Engineer: How does a binder grip a helical patch where small and nonpolar residues lie among amides and charged arginines? That is the problem posed by this site on a DUF4286 domain-containing protein from Opitutaceae.

The target sequence is: MPAILYTVRTTCPSVQVRGRYLAWLSPNHVIEVMKGGATGVRIVLPDRASNTAPAVVETQYVFPSRKAFDDYVRLHAPTLRADGLKHFPPDSGITYERQVAEIAAEF

The starting minibinder, 81 residues long, is: SRFEIDLELELPKEEALEYVKGKLELAKELFPDFKPENFKVSEKIDPKTGKSYIYLYLYQKDNKGNEFRLFSKIQLIEEEN

Folding the sequences together gives this model.
């Protein structure tokens, strides 16, 4: 059974908003996701194309199996997503893209 | 498990202090045997630019092999209005 990579790509309107998001995210929110079943986390700050481009954060969670990920989604994700919306309401200018993938290989 | 965080942030001072407070409270929650001396905070001013920074370092290891290292460098900025 392959491990699952769950990626949350957060696009922020500025480096200041990204800073506030990172301050909330790391490590406090990440630790709560790990308590919910993630066994590894990587937070990635993609290079910006220009000083006017959006500031992005990719949070990459590893779950040991599809079942572990599905349990996380059922048992923990609603509360944790609600907490995120409390700190970063829809009018904050932040947008999210989420991807679920199987990890085929790791070296 | 090993968990390592190394972040550079830009925050207004009030938010930076809340960040530092939040990390301290998290450390106390995660490690029942938390030692306050492992949580190090300093503030430095770059004399050339006048910019202020807060540095935060935490290192803690438990007896189950879990290891946690947190480093943050926070440039203090003015609140945008």
């Amino acid at each position: 059974m392959p491990a699952i990579l769950y990626t949350v790509r957060t696009t922020c309107p500025s480096v200041q908003v990204r800073g506030r998001y990172l301050a909330w995210l790391s490590p406090n929110h990440v630790i709560e996701v790990m308590k919910g079943g993630a066994t590894g986390v990587r937070i990635v700050l993609p290079d910006r194309a220009s000083n006017t481009a959006p500031a992005v954060v990719e949070t990459q969670y590893v779950f040991p199996s599809r079942k572990a990920f599905d349990d996380y989604v059922r048992l923990h994700a609603p509360t944790l997503r609600a907490d995120g919306l409390k700190h970063f309401p829809p009018d904050s200018g932040i947008t999210y893209e989420r991807q679920v993938a199987e990890i085929a290989a790791e070296f | 498990s090993r968990f390592e965080i190394d972040l550079e942030l830009e925050l207004p001072k009030e938010e930076a202090l809340e960040y530092v407070k939040g990390k301290l409270e998290l450390a106390k929650e995660l490690f029942p045997d938390f030692k306050p001396e492992n949580f190090k905070v300093s503030e430095k001013i770059d004399p050339k630019t006048g910019k202020s920074y807060i540095y935060l370092y935490l290192y803690q290891k438990d007896n189950k092999g879990n290891e946690f290292r947190l480093f943050s460098k926070i440039q203090l900025i003015e609140e945008e209005n």

Analyst: It has to cover the nonpolar surface without stranding polar groups away from water. Every structure and outcome here is computed, with nothing measured in a lab. Each mutant is compared with the parent, meaning the best design so far.

Engineer: In the binder's first helix, L30 rests against target I31. Does the L30→N mutant bind more tightly than the parent?

Analyst: No, predicted binding is essentially unchanged, so L30 stays. The asparagine only grazes target I31 and K35, and binder F3 loses contact with target P27. The leucine's packing seems to contribute little.

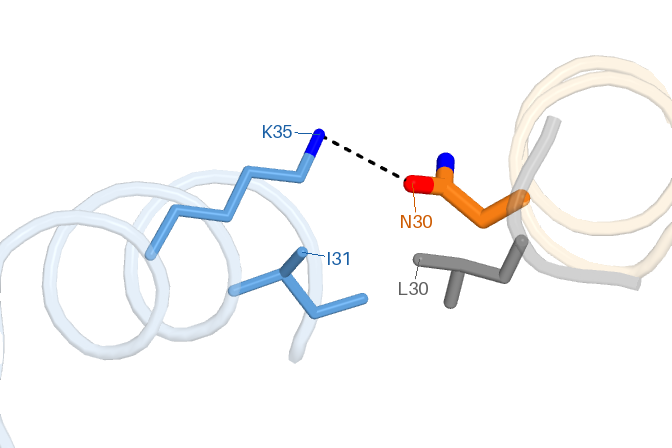
L30→N is shown beside target I31 and K35, with the old side chain gray, the new one orange and target residues blue. Only one of the repeated predictions is pictured each time, with dashes for its possible hydrogen bonds; some don't hold up in repeat predictions, and the text doesn't count them.

Engineer: Binder F3, on the first strand, contacts target P27 and I31. Tighter or looser after F3→N?

Analyst: Looser, by prediction, and F3 is retained. The mutant cannot be placed reliably on the target. A small polar amide is probably a poor substitute for a ring covering nonpolar side chains.

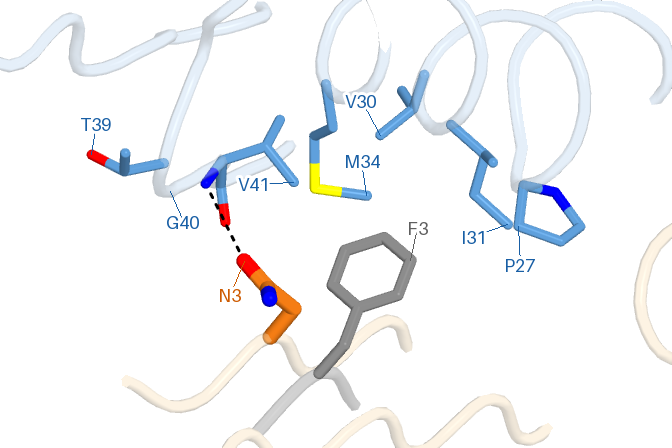
F3→N is shown with nearby target residues, including P27, I31 and M34.

Engineer: Along that strand, L7 lies against target L22. Would leaving L7→T off the panel mean missing a better binder?

Analyst: No, predicted binding declines, so leave it off. No dependable binding arrangement emerges. Threonine is shorter and more polar, and may be unable to maintain the hydrophobic contact between the two leucines.

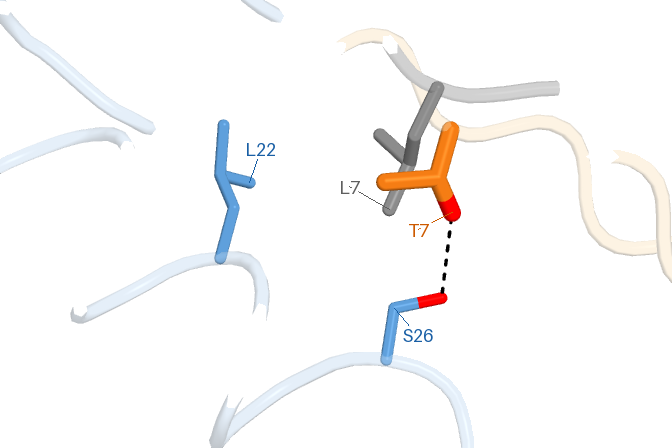
L7→T is shown near target L22 and S26.

Engineer: Binder L9, also on the first strand, covers target G19 and L22. Does L9→F reduce affinity?

Analyst: No, predicted affinity increases, and this mutant becomes the parent. F9 sits against target G19, while binder F3 loses its contact with target P27. Glycine leaves the helix backbone exposed, which may suit a flat ring, though the contacts alone don't explain the gain.

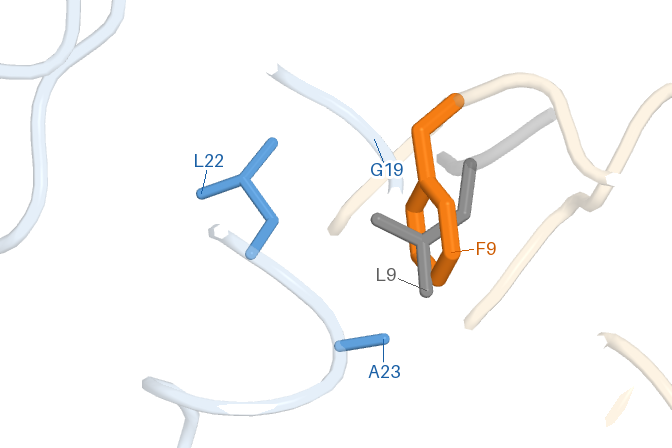
L9→F is shown with target G19, L22 and A23.

Engineer: Early in that strand, R2 has no consistent contact with the target. How should R2→K rank against the parent?

Analyst: Level with it in predicted binding, so R2 remains. Lysine finds no lasting partner either, and exchanging positive side chains outside the interface presumably changes little.

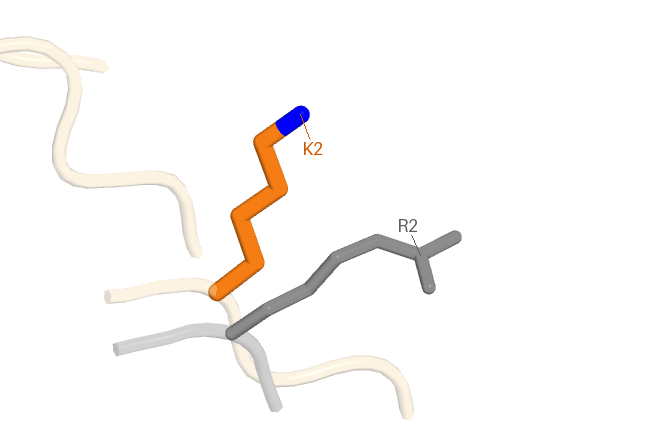
R2→K is shown with no target residue close enough to draw.

Engineer: In the current parent, G22 in the first helix makes no stable target contact. Give a verdict on G22→D: tighter, looser or the same?

Analyst: Tighter, as modelled, and D22 joins F9 in the parent. The aspartate forms a hydrogen bond with target N28. Its carboxylate is a good acceptor for an asparagine amide, which likely accounts for the improvement.

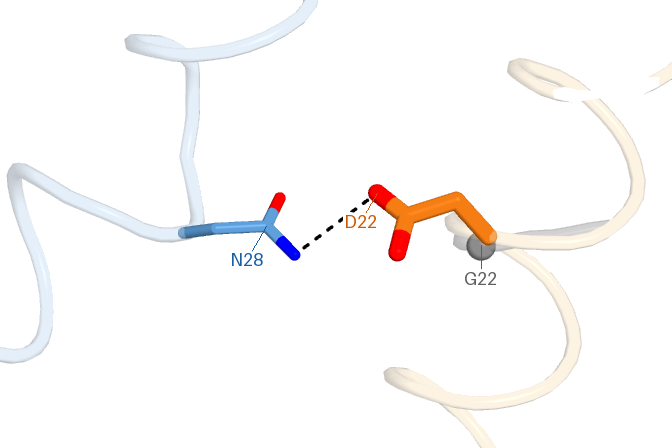
G22→D is shown beside target N28.

Engineer: Binder F9 lies over target G19. Does the F9→I mutant bind more tightly than the parent?

Analyst: No, computed binding is about the same, and F9 stays. Isoleucine touches both G19 and L22 of the target, so an aromatic ring appears unnecessary. The original leucine touched those too, suggesting that the detailed shape matters beyond which residues are reached.

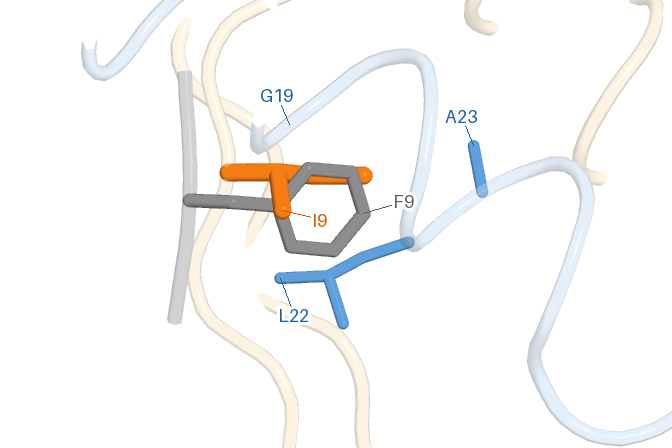
F9→I is shown with target G19, L22 and A23.

Engineer: On the binder's fourth strand, L70 just brushes target P27. Tighter or looser after L70→R?

Analyst: Far looser in the prediction, so the parent is unchanged. Arginine contacts target P27 and forms hydrogen bonds with target S26, including its backbone. However, binder F3 loses target I31 and M34, and binder L26 also loses I31. Accommodating the long, charged side chain may disrupt hydrophobic packing worth more than the new bonds.

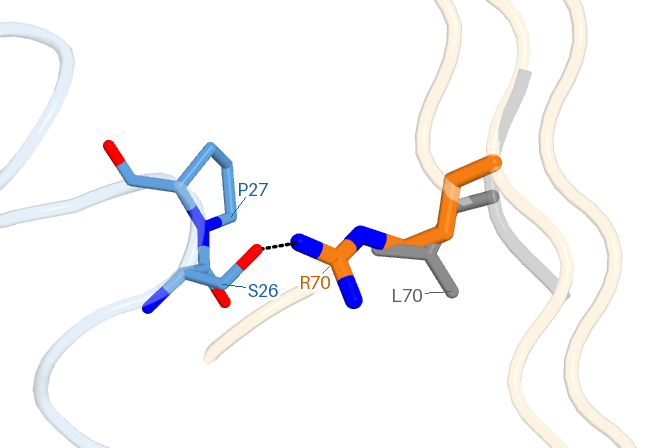
L70→R is shown near target S26 and P27.

Engineer: K23, in the binder's first helix, leans on target P27 and forms hydrogen bonds with target N28 and the backbone of target A23 and S26. Would skipping K23→E mean missing a better binder?

Analyst: No, predicted binding falls sharply, and K23 stays. The mutant has no trustworthy placement. Lysine can donate hydrogen bonds to backbone carbonyl oxygens, whereas glutamate's carboxylate cannot and would probably repel them.

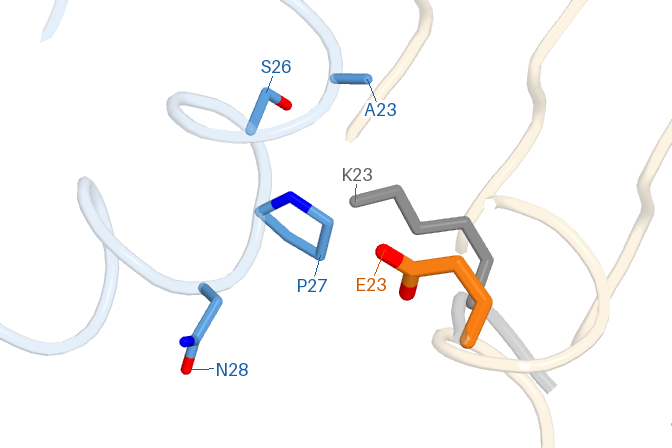
K23→E is shown with target A23, S26, P27 and N28.

Engineer: Binder P12, in a loop, only skims target R20, as binder L70 does target P27. Does P12→I + L70→M reduce affinity?

Analyst: No, predicted affinity rises greatly, and both mutations enter the parent. I12 lightly touches target Q16, while M70 settles against target P27. Binder E10 gains contact with target V15, and binder E80 gains a backbone hydrogen bond to target Q16. Flexible, uncharged methionine may fit the proline ring well, and removing the binder's proline may let its loop adjust. Neither mutation is tested alone, so the credit belongs to the pair.

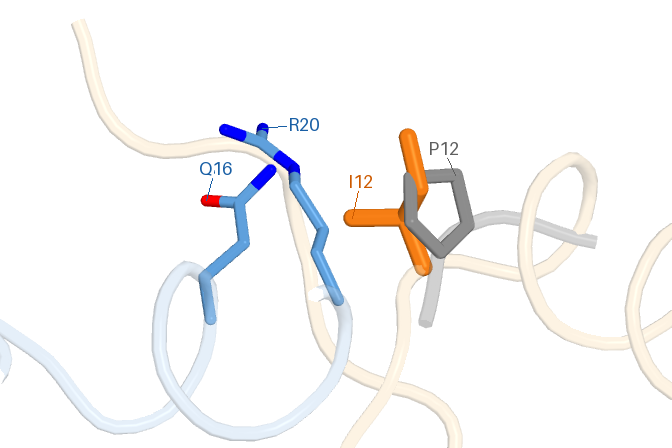
P12→I is shown near target Q16 and R20.

Engineer: In this parent, F9 contacts target G19 and L22. Where should F9→W rank?

Analyst: Far below the parent in predicted binding, so F9 is kept. There is no reliable complex to inspect. Since phenylalanine and isoleucine both suit this position, tryptophan's double ring may simply be too bulky against the target helix.

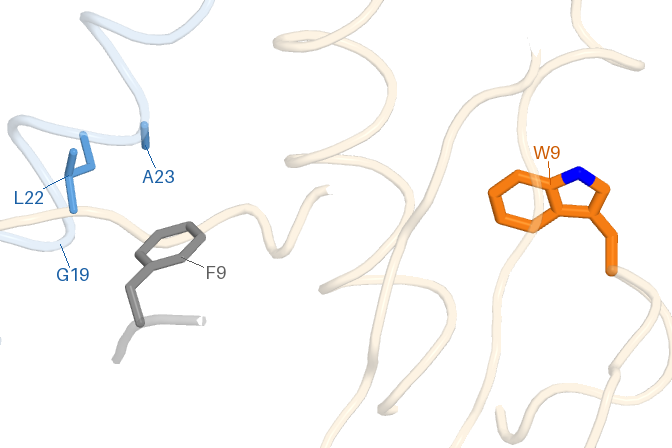
F9→W is laid onto the parent's pose, with target G19, L22 and A23.

Engineer: Binder F3 now meets target I31 and M34, and Y19, in the binder's first helix, covers target A23. What is the verdict on F3→M + Y19→H?

Analyst: Much looser, as computed, and neither is carried forward. The binding geometry is uncertain. Replacing both large rings with smaller side chains could uncover nonpolar surface, but either mutation might account for most of the loss.

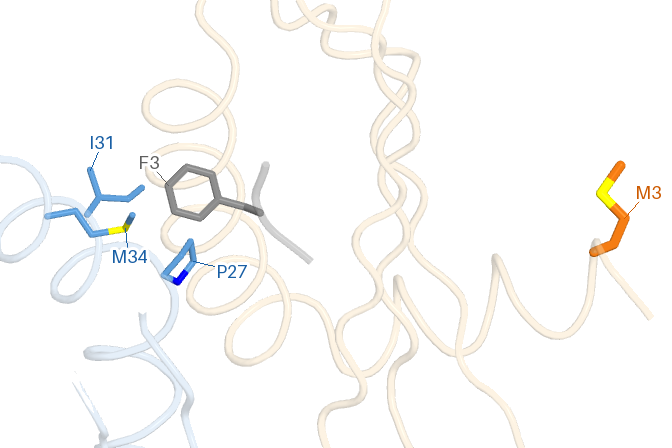
F3→M is laid onto the parent's pose, with target P27, I31 and M34.

Engineer: Binder K23 still touches target P27 and bonds to target A23, S26 and N28. In this newer parent, does K23→E give tighter binding?

Analyst: No, predicted binding is again far weaker, and lysine remains. This time the contacts can be read: E23 stays against target P27 but makes none of lysine's hydrogen bonds. Binder D22 loses its bond to target N28, binder L26 shifts from target I31 to N28, and binder F9 picks up target A23. Losses in both backgrounds suggest that the lysine's positive, hydrogen-donating tip matters.

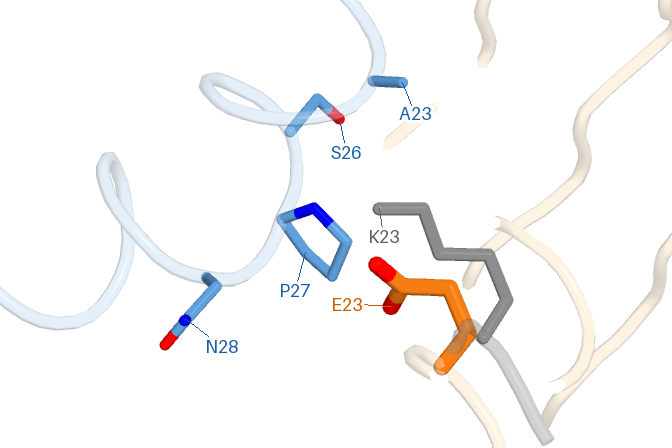
K23→E is shown among target A23, S26, P27 and N28.

Engineer: Binder F9 sits on target G19 and L22, while E80, in a binder loop, has its backbone hydrogen bond to target Q16. Tighter or looser after F9→M + E80→N?

Analyst: Looser, by prediction, so the parent stands. M9 keeps target G19 but loses L22, and N80 has no persistent target contact. Reduced packing, the missing hydrogen bond or both could be responsible.

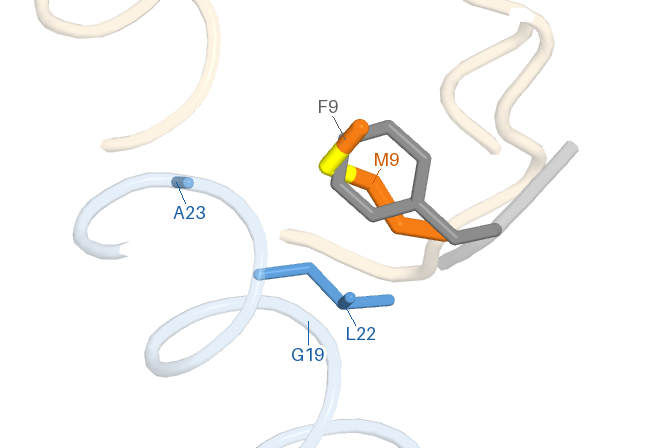
F9→M is shown with target G19, L22 and A23.

Engineer: Binder D22 forms a hydrogen bond with target N28. Would passing over D22→E mean missing a better binder?

Analyst: No, modelled binding declines, and D22 stays. Glutamate touches target N28 without that bond. Binder E10 also loses target V15, and binder E80 loses its bond to target Q16. With charge unchanged, the extra methylene probably puts the carboxylate out of position.

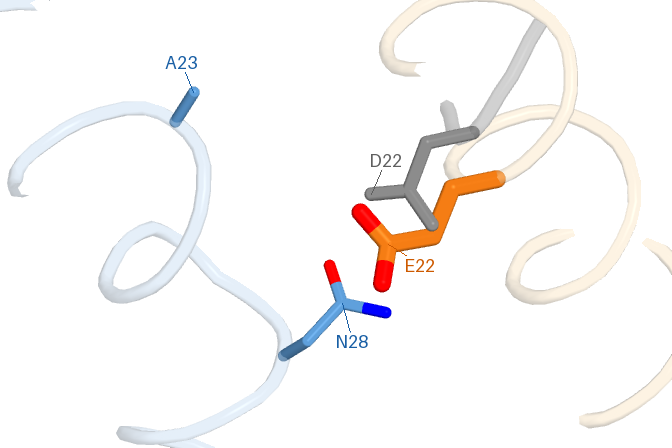
D22→E is shown near target A23 and N28.

Engineer: E8, on the binder's first strand, makes only glancing contact with target L45. Does E8→M reduce affinity?

Analyst: Yes, predicted affinity drops steeply, so E8 is retained. No convincing placement emerges, and such a marginal contact doesn't explain so large a loss.

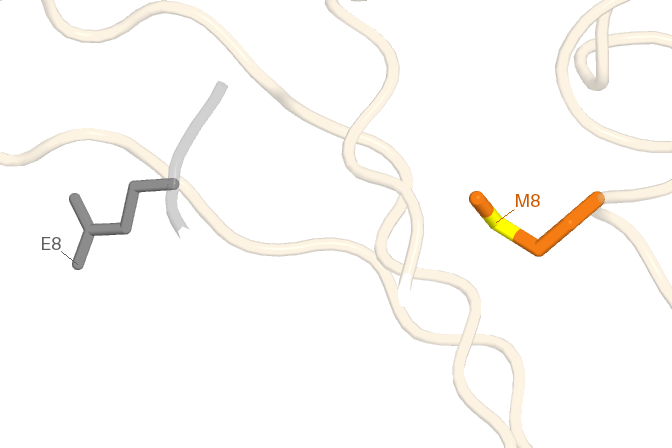
E8→M is laid onto the parent's pose, with no target residue close enough to draw.

Engineer: Which design comes out best overall?

Analyst: The one carrying L9→F + P12→I + G22→D + L70→M. It is predicted to bind far better than the starting design, and its interface is modelled with confidence.

Its sequence is: SRFEIDLEFELIKEEALEYVKDKLELAKELFPDFKPENFKVSEKIDPKTGKSYIYLYLYQKDNKGNEFRMFSKIQLIEEEN

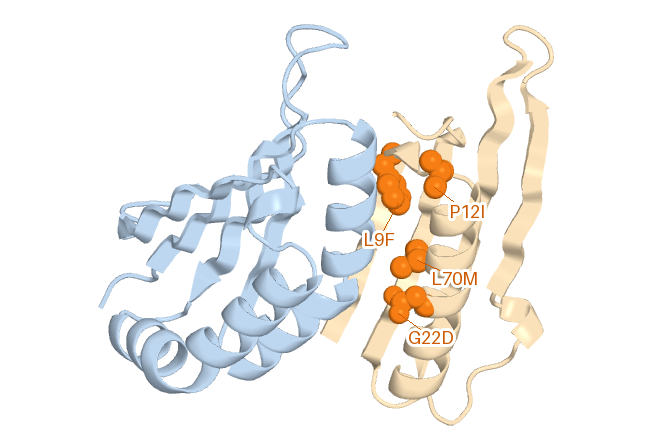
The whole final complex is shown with the target pale blue, the binder pale orange and the side chains that differ from the start as orange spheres.

Engineer: What does this target want from a binder?

Analyst: The predictions favor a nonpolar face fitted to the helical surface, with a few precisely placed polar groups. Binder position 9 suits phenylalanine or isoleucine over target G19 and L22, and position 3 suits phenylalanine against target I31 and M34. Binder I5, L26, F68 and M70 surround target P27, although methionine's benefit is seen only together with I12. Binder L7 is also worth keeping nonpolar.

Among polar residues, they favor lysine at binder position 23, donating hydrogen bonds to the target backbone and N28, and aspartate at position 22, bonding to the same asparagine. Binder E10 and E15 form salt bridges with target R18 and R20, respectively, but no mutant tests their value.

The predictions argue against small polar replacements at binder positions 3 and 7, tryptophan at 9, glutamate at 22 or 23, and, for unclear reasons, methionine at 8. They also disfavor arginine at 70, where added hydrogen bonds come with the loss of hydrophobic packing elsewhere.